Engineer: The target is quinol monooxygenase YgiN from Microbacteriaceae: MTLRHVVTWTFAEPDPAARMRQLLEFKALLDALPPVIPEILALEVGINELYPDANWHITLVSEFADQAALERYQVHPAHKAVIEHNRGRTSGRAAVDFTVA

The starting binder is: GIEKLEKKPGESDKKYLKRILRIIEKVAPGMPKEDQRNFKKVKKKVKKASPKKLRDLSRAVQRMARMAMRFGVDNVADIARILLAILALLLLHN

The predicted pose of the binder on its target:
Amino acid sequence: MTLRHVVTWTFAEPDPAARMRQLLEFKALLDALPPVIPEILALEVGINELYPDANWHITLVSEFADQAALERYQVHPAHKAVIEHNRGRTSGRAAVDFTVA
Amino acid sequence: GIEKLEKKPGESDKKYLKRILRIIEKVAPGMPKEDQRNFKKVKKKVKKASPKKLRDLSRAVQRMARMAMRFGVDNVADIARILLAILALLLLHN
């Protein structure tokens, strides 16, 4: 059994081109984490491509062995650096964590 | 354009990364002071990096270049700032 960690965000930047640059940066930084954080069993980051007036902007779908592995990931220096780099840019965050067989 | 960020056929990972560092260097003076400091550290780390590390860095840069083209981000200076952030993450925060 593993733990699925799903997070979705909105970004505050109103200009679509400037927002896309921020989204691309966040995705690129998150995509770089698996090589340096062994707790990450799987990770996929998707930037929204449909229904821009209704949908949120970006999502992370990730997998960990258990809650302890997720917690080690969250305090890892590389993860903290990504969060700090993104500071002040998001306007919403929603998360769901659930067990997968 | 941003196509110059793509790795060329036959280009080694080390040669590619050196070329990317030259592109970042052209825009580094316009970055915040912390990013300029990180760029100096990144250059030193790339110079000392193992072949495996160079391969990992090169793949991350190539992925970023491809995503920039896919999402229509075509300002080389903007992409260079993002490339520096990726290299700093992989070299300074692991």
């Amino acid at each position: 059994m593993t733990l699925r960690h799903v997070v979705t965000w909105t970004f505050a930047e109103p200009d679509p081109a400037a927002r896309m640059r921020q989204l691309l940066e966040f995705k690129a930084l998150l995509d770089a984490l698996p090589p340096v954080i062994p707790e990450i069993l799987a990770l996929e980051v998707g930037i929204n491509e449909l229904y821009p007036d209704a949908n949120w902007h970006i999502t992370l779908v990730s997998e960990f062995a258990d809650q302890a592995a997720l917690e080690r990931y969250q305090v890892h220096p590389a993860h903290k650096a990504v969060i700090e780099h993104n500071r002040g840019r998001t306007s919403g965050r929603a998360a769901v964590d659930f067990t997968v067989a | 354009g941003i196509e110059k960020l793509e790795k060329k056929p036959g280009e080694s990972d080390k040669k590619y990364l050196k070329r990317i560092l030259r592109i970042i260097e052209k825009v580094a003076p316009g970055m915040p002071k912390e990013d300029q400091r990180n760029f100096k550290k990144v250059k030193k780390k790339v110079k000392k990096a193992s072949p495996k590390k160079l391969r990992d860095l090169s793949r991350a840069v190539q992925r970023m270049a491809r995503m920039a083209m896919r999402f229509g981000v075509d300002n080389v200076a903007d992409i260079a700032r993002i490339l520096l952030a990726i290299l700093a993450l992989l070299l300074l925060h692991n």

Analyst: All structures and outcomes here are computed predictions and may not reflect real binding.

Engineer: The first round is N38E/D78E. Binder Asn38 has no steady target contact, while Asp78 forms a salt bridge with target Arg21. True or false: predicted binding weakens.

Analyst: False; it is roughly equal. Glu38 makes no steady contact either, Glu78 keeps the bridge, and binder Arg63 now touches target Asp31. The start remains the parent, which only a better variant replaces.

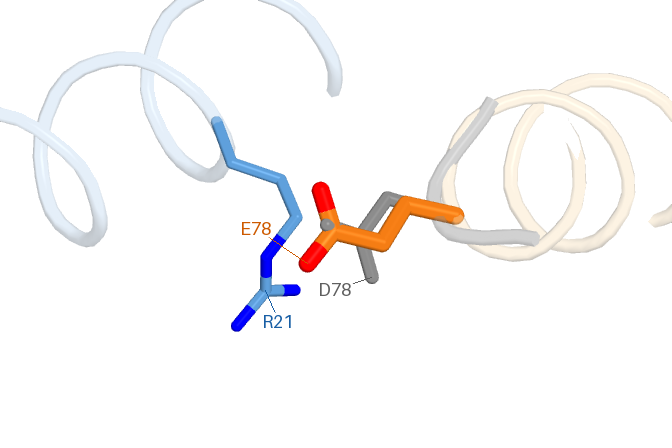
D78E beside target Arg21, with the old side chain gray, the new one orange and target residues blue. Throughout, dashed lines are the polar contacts of just the one model drawn; only those that persist from model to model count as bonds in the text.

Engineer: Does D78Q, at that same salt bridge, help or hurt?

Analyst: It hurts predicted binding badly, leaving no reliable pose. Glutamine resembles the tolerated glutamate but is neutral, so the negative charge probably matters.

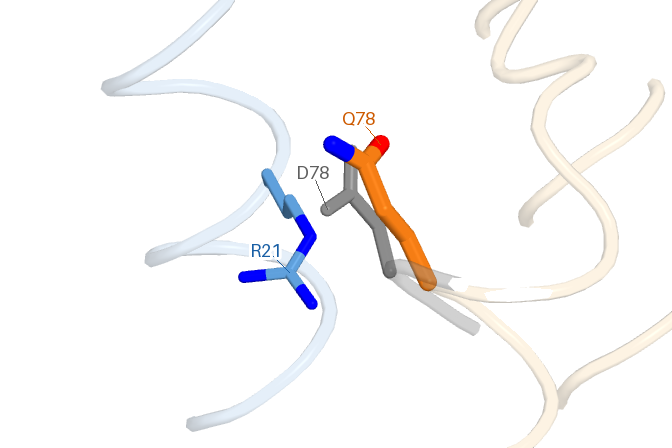
D78Q beside target Arg21.

Engineer: Binder Phe71, in helix 3, rests against target Met20, Ile47 and Glu49. Is binding lost with F71W?

Analyst: Yes, predicted binding declines sharply. The binder cannot be placed confidently; perhaps the larger indole ring does not fit.

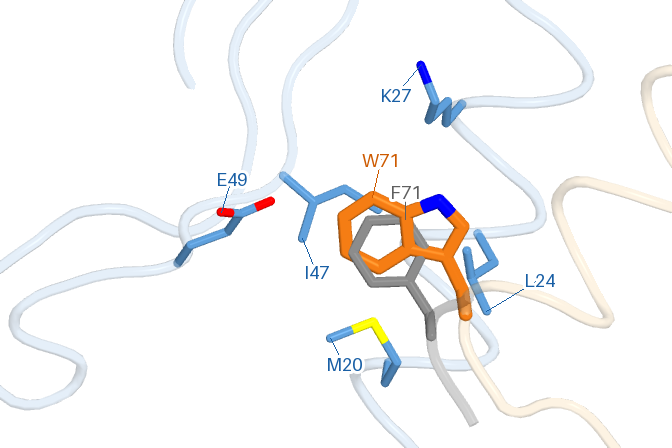
F71W among target Met20, Ile47 and Glu49.

Engineer: Binder Ile82, in helix 4, touches target Glu25. True or false: I82M is expected to bind less tightly than the parent.

Analyst: True, far less tightly. The pose is too uncertain to read contacts from, but the site may prefer isoleucine's compact, branched shape.

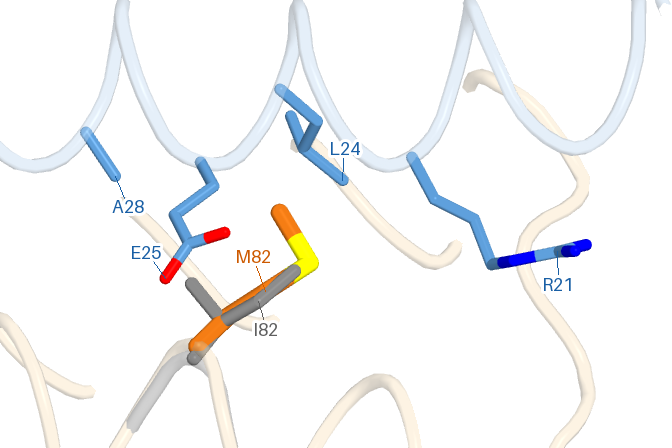
I82M overlaid on the parent's pose, near target Leu24 and Glu25.

Engineer: Binder Leu90, further along helix 4, sits against target Ala32. Does L90M help or hurt?

Analyst: It helps greatly in the prediction and gives the new parent. Met90 keeps Ala32 and adds target Pro35, which binder Asp56 now meets too. The longer, flexible chain seems to reach that target loop better.

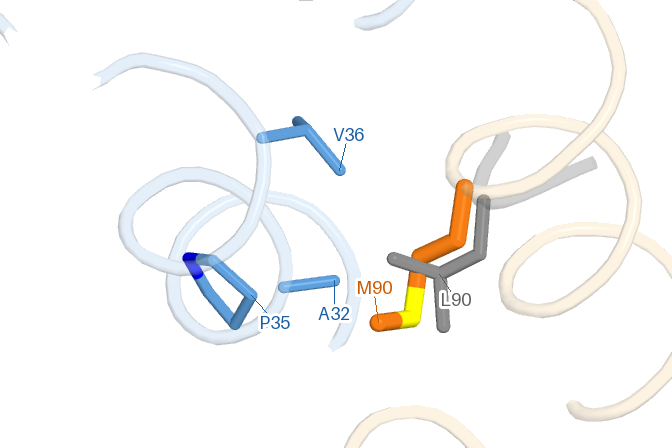
L90M near target Ala32, Pro35 and Val36.

Engineer: Binder Met64 touches target Leu24, and Phe71 still meets target Met20, Ile47 and Glu49. Is binding lost with M64L/F71Y?

Analyst: No, predicted binding improves, and both changes carry forward. Those contacts persist, and Tyr71 adds a hydrogen bond to Glu49. Binder Val73 also gains target Met20, and binder Ile86 gains target Leu29. The hydroxyl may contribute, but neither change is tested alone.

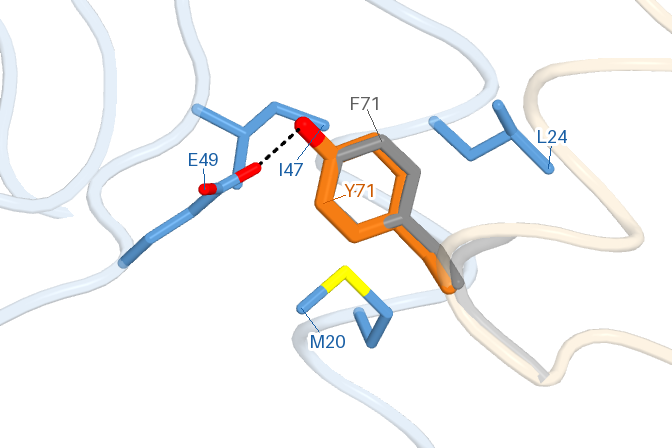
F71Y among target Met20, Ile47 and Glu49.

Engineer: Binder Leu89 contacts target Leu29, Leu33, Ala78 and Val82. Binder His93 touches target Ala78 and Ala81, with a backbone hydrogen bond to Ala78. True or false: L89R/H93R weakens predicted binding.

Analyst: True, severely, and no dependable pose emerges. Burying a charge in Leu89's hydrophobic patch is a plausible cause, though either change could be responsible.

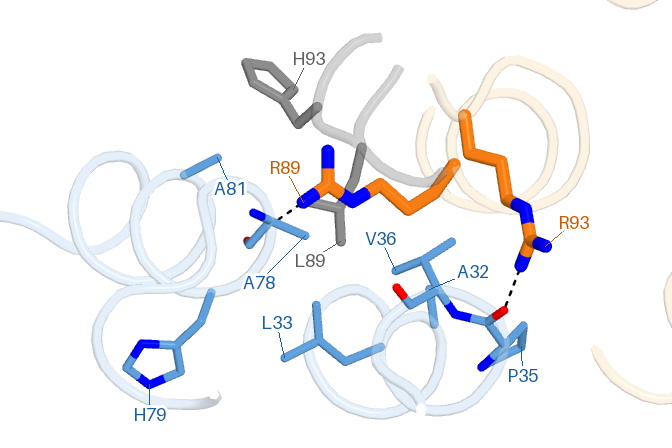
L89R/H93R near target Leu33, Ala78 and Ala81.

Engineer: Binder Ala85 only grazes target Glu25, Leu29 and His85. Does A85F help or hurt?

Analyst: It hurts modelled binding greatly. The ring lies against target Glu25 and His85, but binder Ile86 loses target Leu29. Its bulk may wedge the surfaces apart.

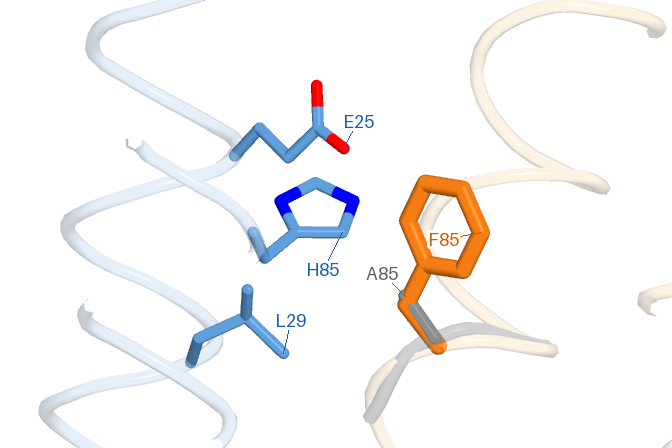
A85F among target Glu25, Leu29 and His85.

Engineer: Binder Glu6 sits in a loop without lasting target contact. Is binding lost with E6V?

Analyst: No, it is predicted to be preserved. Val6 also has no steady partner, which probably explains the indifference.

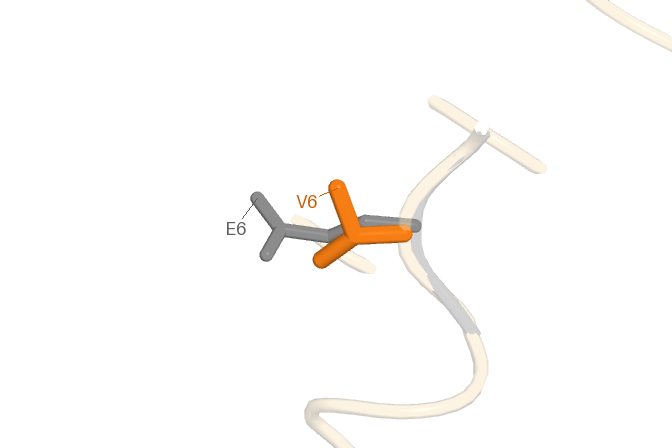
E6V, with no target residue close enough to draw.

Engineer: In the parent, Met90 touches target Ala32, Pro35 and Val36. True or false: M90I is expected to bind less tightly.

Analyst: True. Ile90 keeps Ala32 and Val36 but loses Pro35, again suggesting that reach matters here.

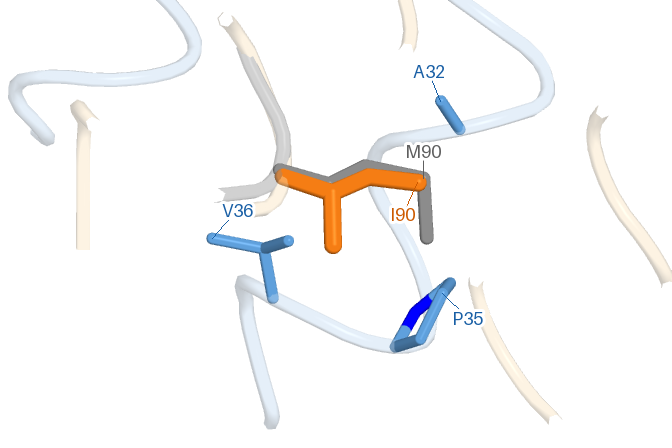
M90I near target Ala32, Pro35 and Val36.

Engineer: Binder His93 lies in a loop against target Ala78 and Ala81. Does H93A help or hurt?

Analyst: Neither, in the prediction. Ala93 still touches Ala78, without the Ala81 contact or the backbone hydrogen bond. The histidine appears dispensable.

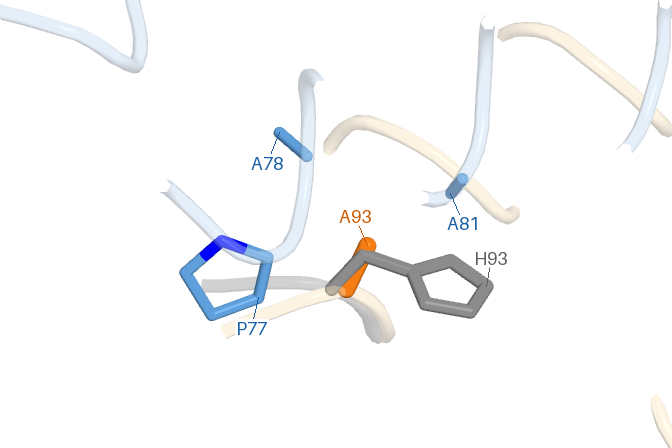
H93A near target Pro77, Ala78 and Ala81.

Engineer: Binder Met67, in helix 3, leans on target Lys27. Is binding lost with M67D?

Analyst: No, predicted binding improves, making this the parent. Asp67 keeps the contact and forms a salt bridge with Lys27, while binder Arg63 forms one with target Asp31. These pairings apparently outweigh having Asp67 close to the likewise negative Asp31.

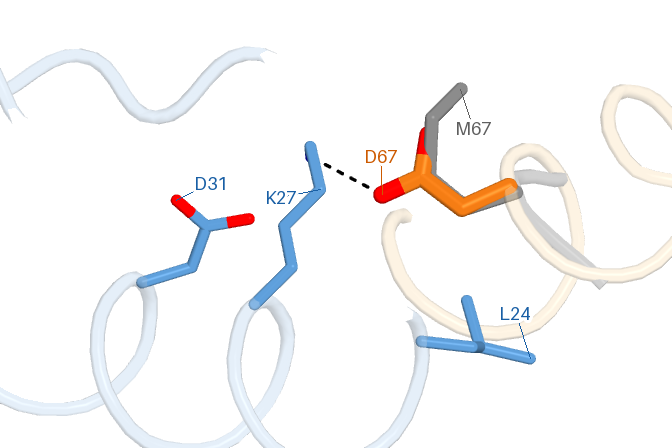
M67D near target Leu24, Lys27 and Asp31.

Engineer: R63V removes the binder arginine paired with target Asp31. True or false: predicted binding weakens.

Analyst: False; it is roughly equal. Val63 merely brushes target Lys27 and Asp31, so that bridge seems to add little.

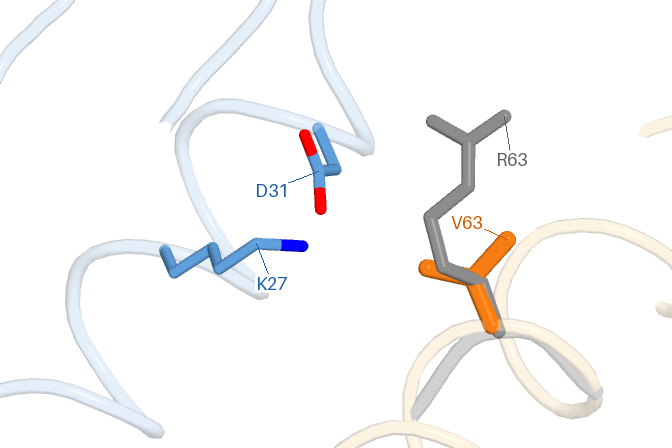
R63V near target Lys27 and Asp31.

Engineer: Binder Asp56, also in helix 3, touches target Pro35. Does D56L help or hurt?

Analyst: Neither, as modelled. Leu56 touches the same proline, and a more hydrophobic side chain brings no evident benefit.

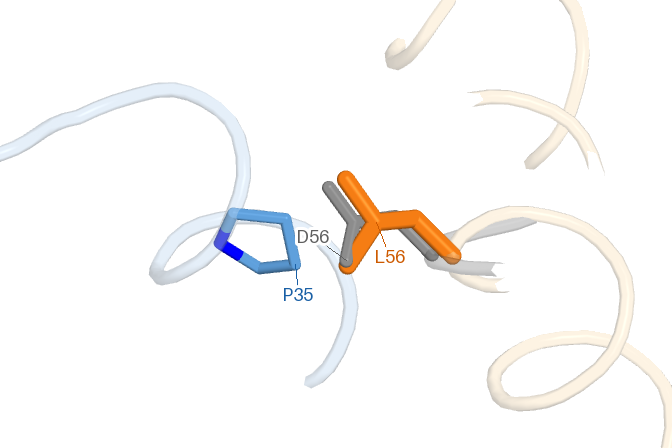
D56L beside target Pro35.

Engineer: Binder Asp56 meets target Pro35, and binder Ile82 now contacts target Leu24 and Glu25. Is binding lost with D56M/I82R?

Analyst: Yes, predicted binding falls steeply. Met56 keeps Pro35, while Arg82 forms a salt bridge with Glu25 but loses Leu24. Binder Leu64 gains target Ala28, and binder Val73 loses target Met20. Since position 56 tolerates leucine, disturbed packing at 82 is the likelier cause, though unproven.

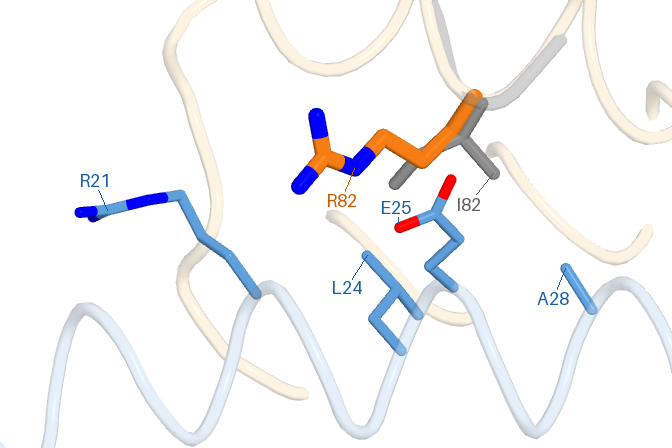
I82R near target Arg21, Leu24 and Glu25.

Engineer: I82W/M90Y replaces that isoleucine and the methionine against target Ala32, Pro35 and Val36. Does it help or hurt?

Analyst: It hurts predicted binding badly. Both rings retain the old partners, and Trp82 adds target Arg21. Binder Asp67 gains target Leu24, and binder Leu89 gains target Ala32. However, binder Asp78 loses its packing against Arg21, and binder Ile86 loses target Ala28 and Leu29. Either ring might be displacing helix 4.

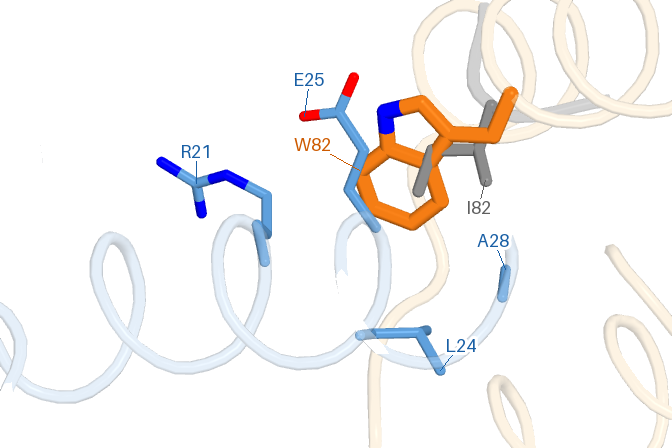
I82W near target Arg21, Leu24, Glu25 and Ala28.

Engineer: Binder Leu89 covers target Leu29, Leu33, Ala78 and Val82, and Met90 spans target Ala32, Pro35 and Val36. Is binding lost with L89V/M90Q?

Analyst: No, predicted binding is preserved, and the parent stays. Val89 touches only Ala32, and binder Arg63 loses its salt bridge. Gln90 keeps methionine's partners and hydrogen-bonds to the backbone of Ala32, possibly offsetting the lost packing.

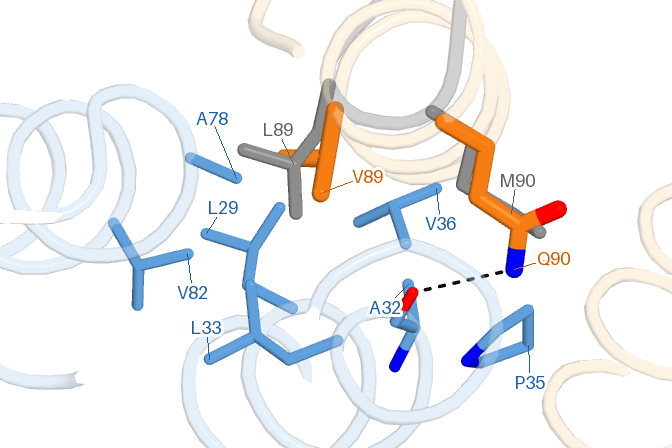
L89V/M90Q near target Leu29, Ala32, Pro35 and Val36.

Engineer: Which design is best overall?

Analyst: The one carrying M64L/M67D/F71Y/L90M, with a confident modelled interface and far better predicted binding than the start: GIEKLEKKPGESDKKYLKRILRIIEKVAPGMPKEDQRNFKKVKKKVKKASPKKLRDLSRAVQRLARDAMRYGVDNVADIARILLAILALMLLHN

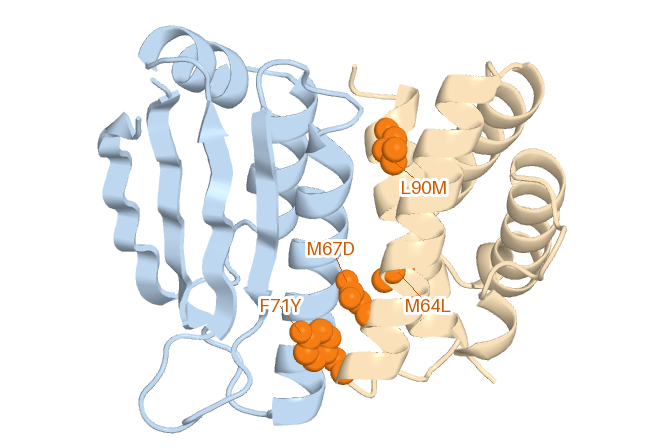
The final complex, with the target pale blue, the binder pale orange and side chains that differ from the start as orange spheres.

Engineer: What does this target want from a binder?

Analyst: The predictions favor close hydrophobic packing from binder helices 3 and 4, supported by well-placed acids: aspartate or glutamate at 78 for target Arg21, and aspartate at 67 for target Lys27. They favor isoleucine at 82 against target Leu24 and Glu25, and a long, flexible residue such as methionine at 90 to reach target Pro35. Tyrosine at 71, facing target Glu49, does well together with leucine at 64. Binder Val73, Ile86 and Leu89 complete the packing, while positions 56, 63 and 93 have some latitude.

They disfavor neutralizing 78, tryptophan at 71, a bulky ring at 85, and arginines at 89 and 93 together. Every variant replacing Ile82 fares much worse, even with an added salt bridge or extra packing, so new contacts alone do not ensure better predicted binding.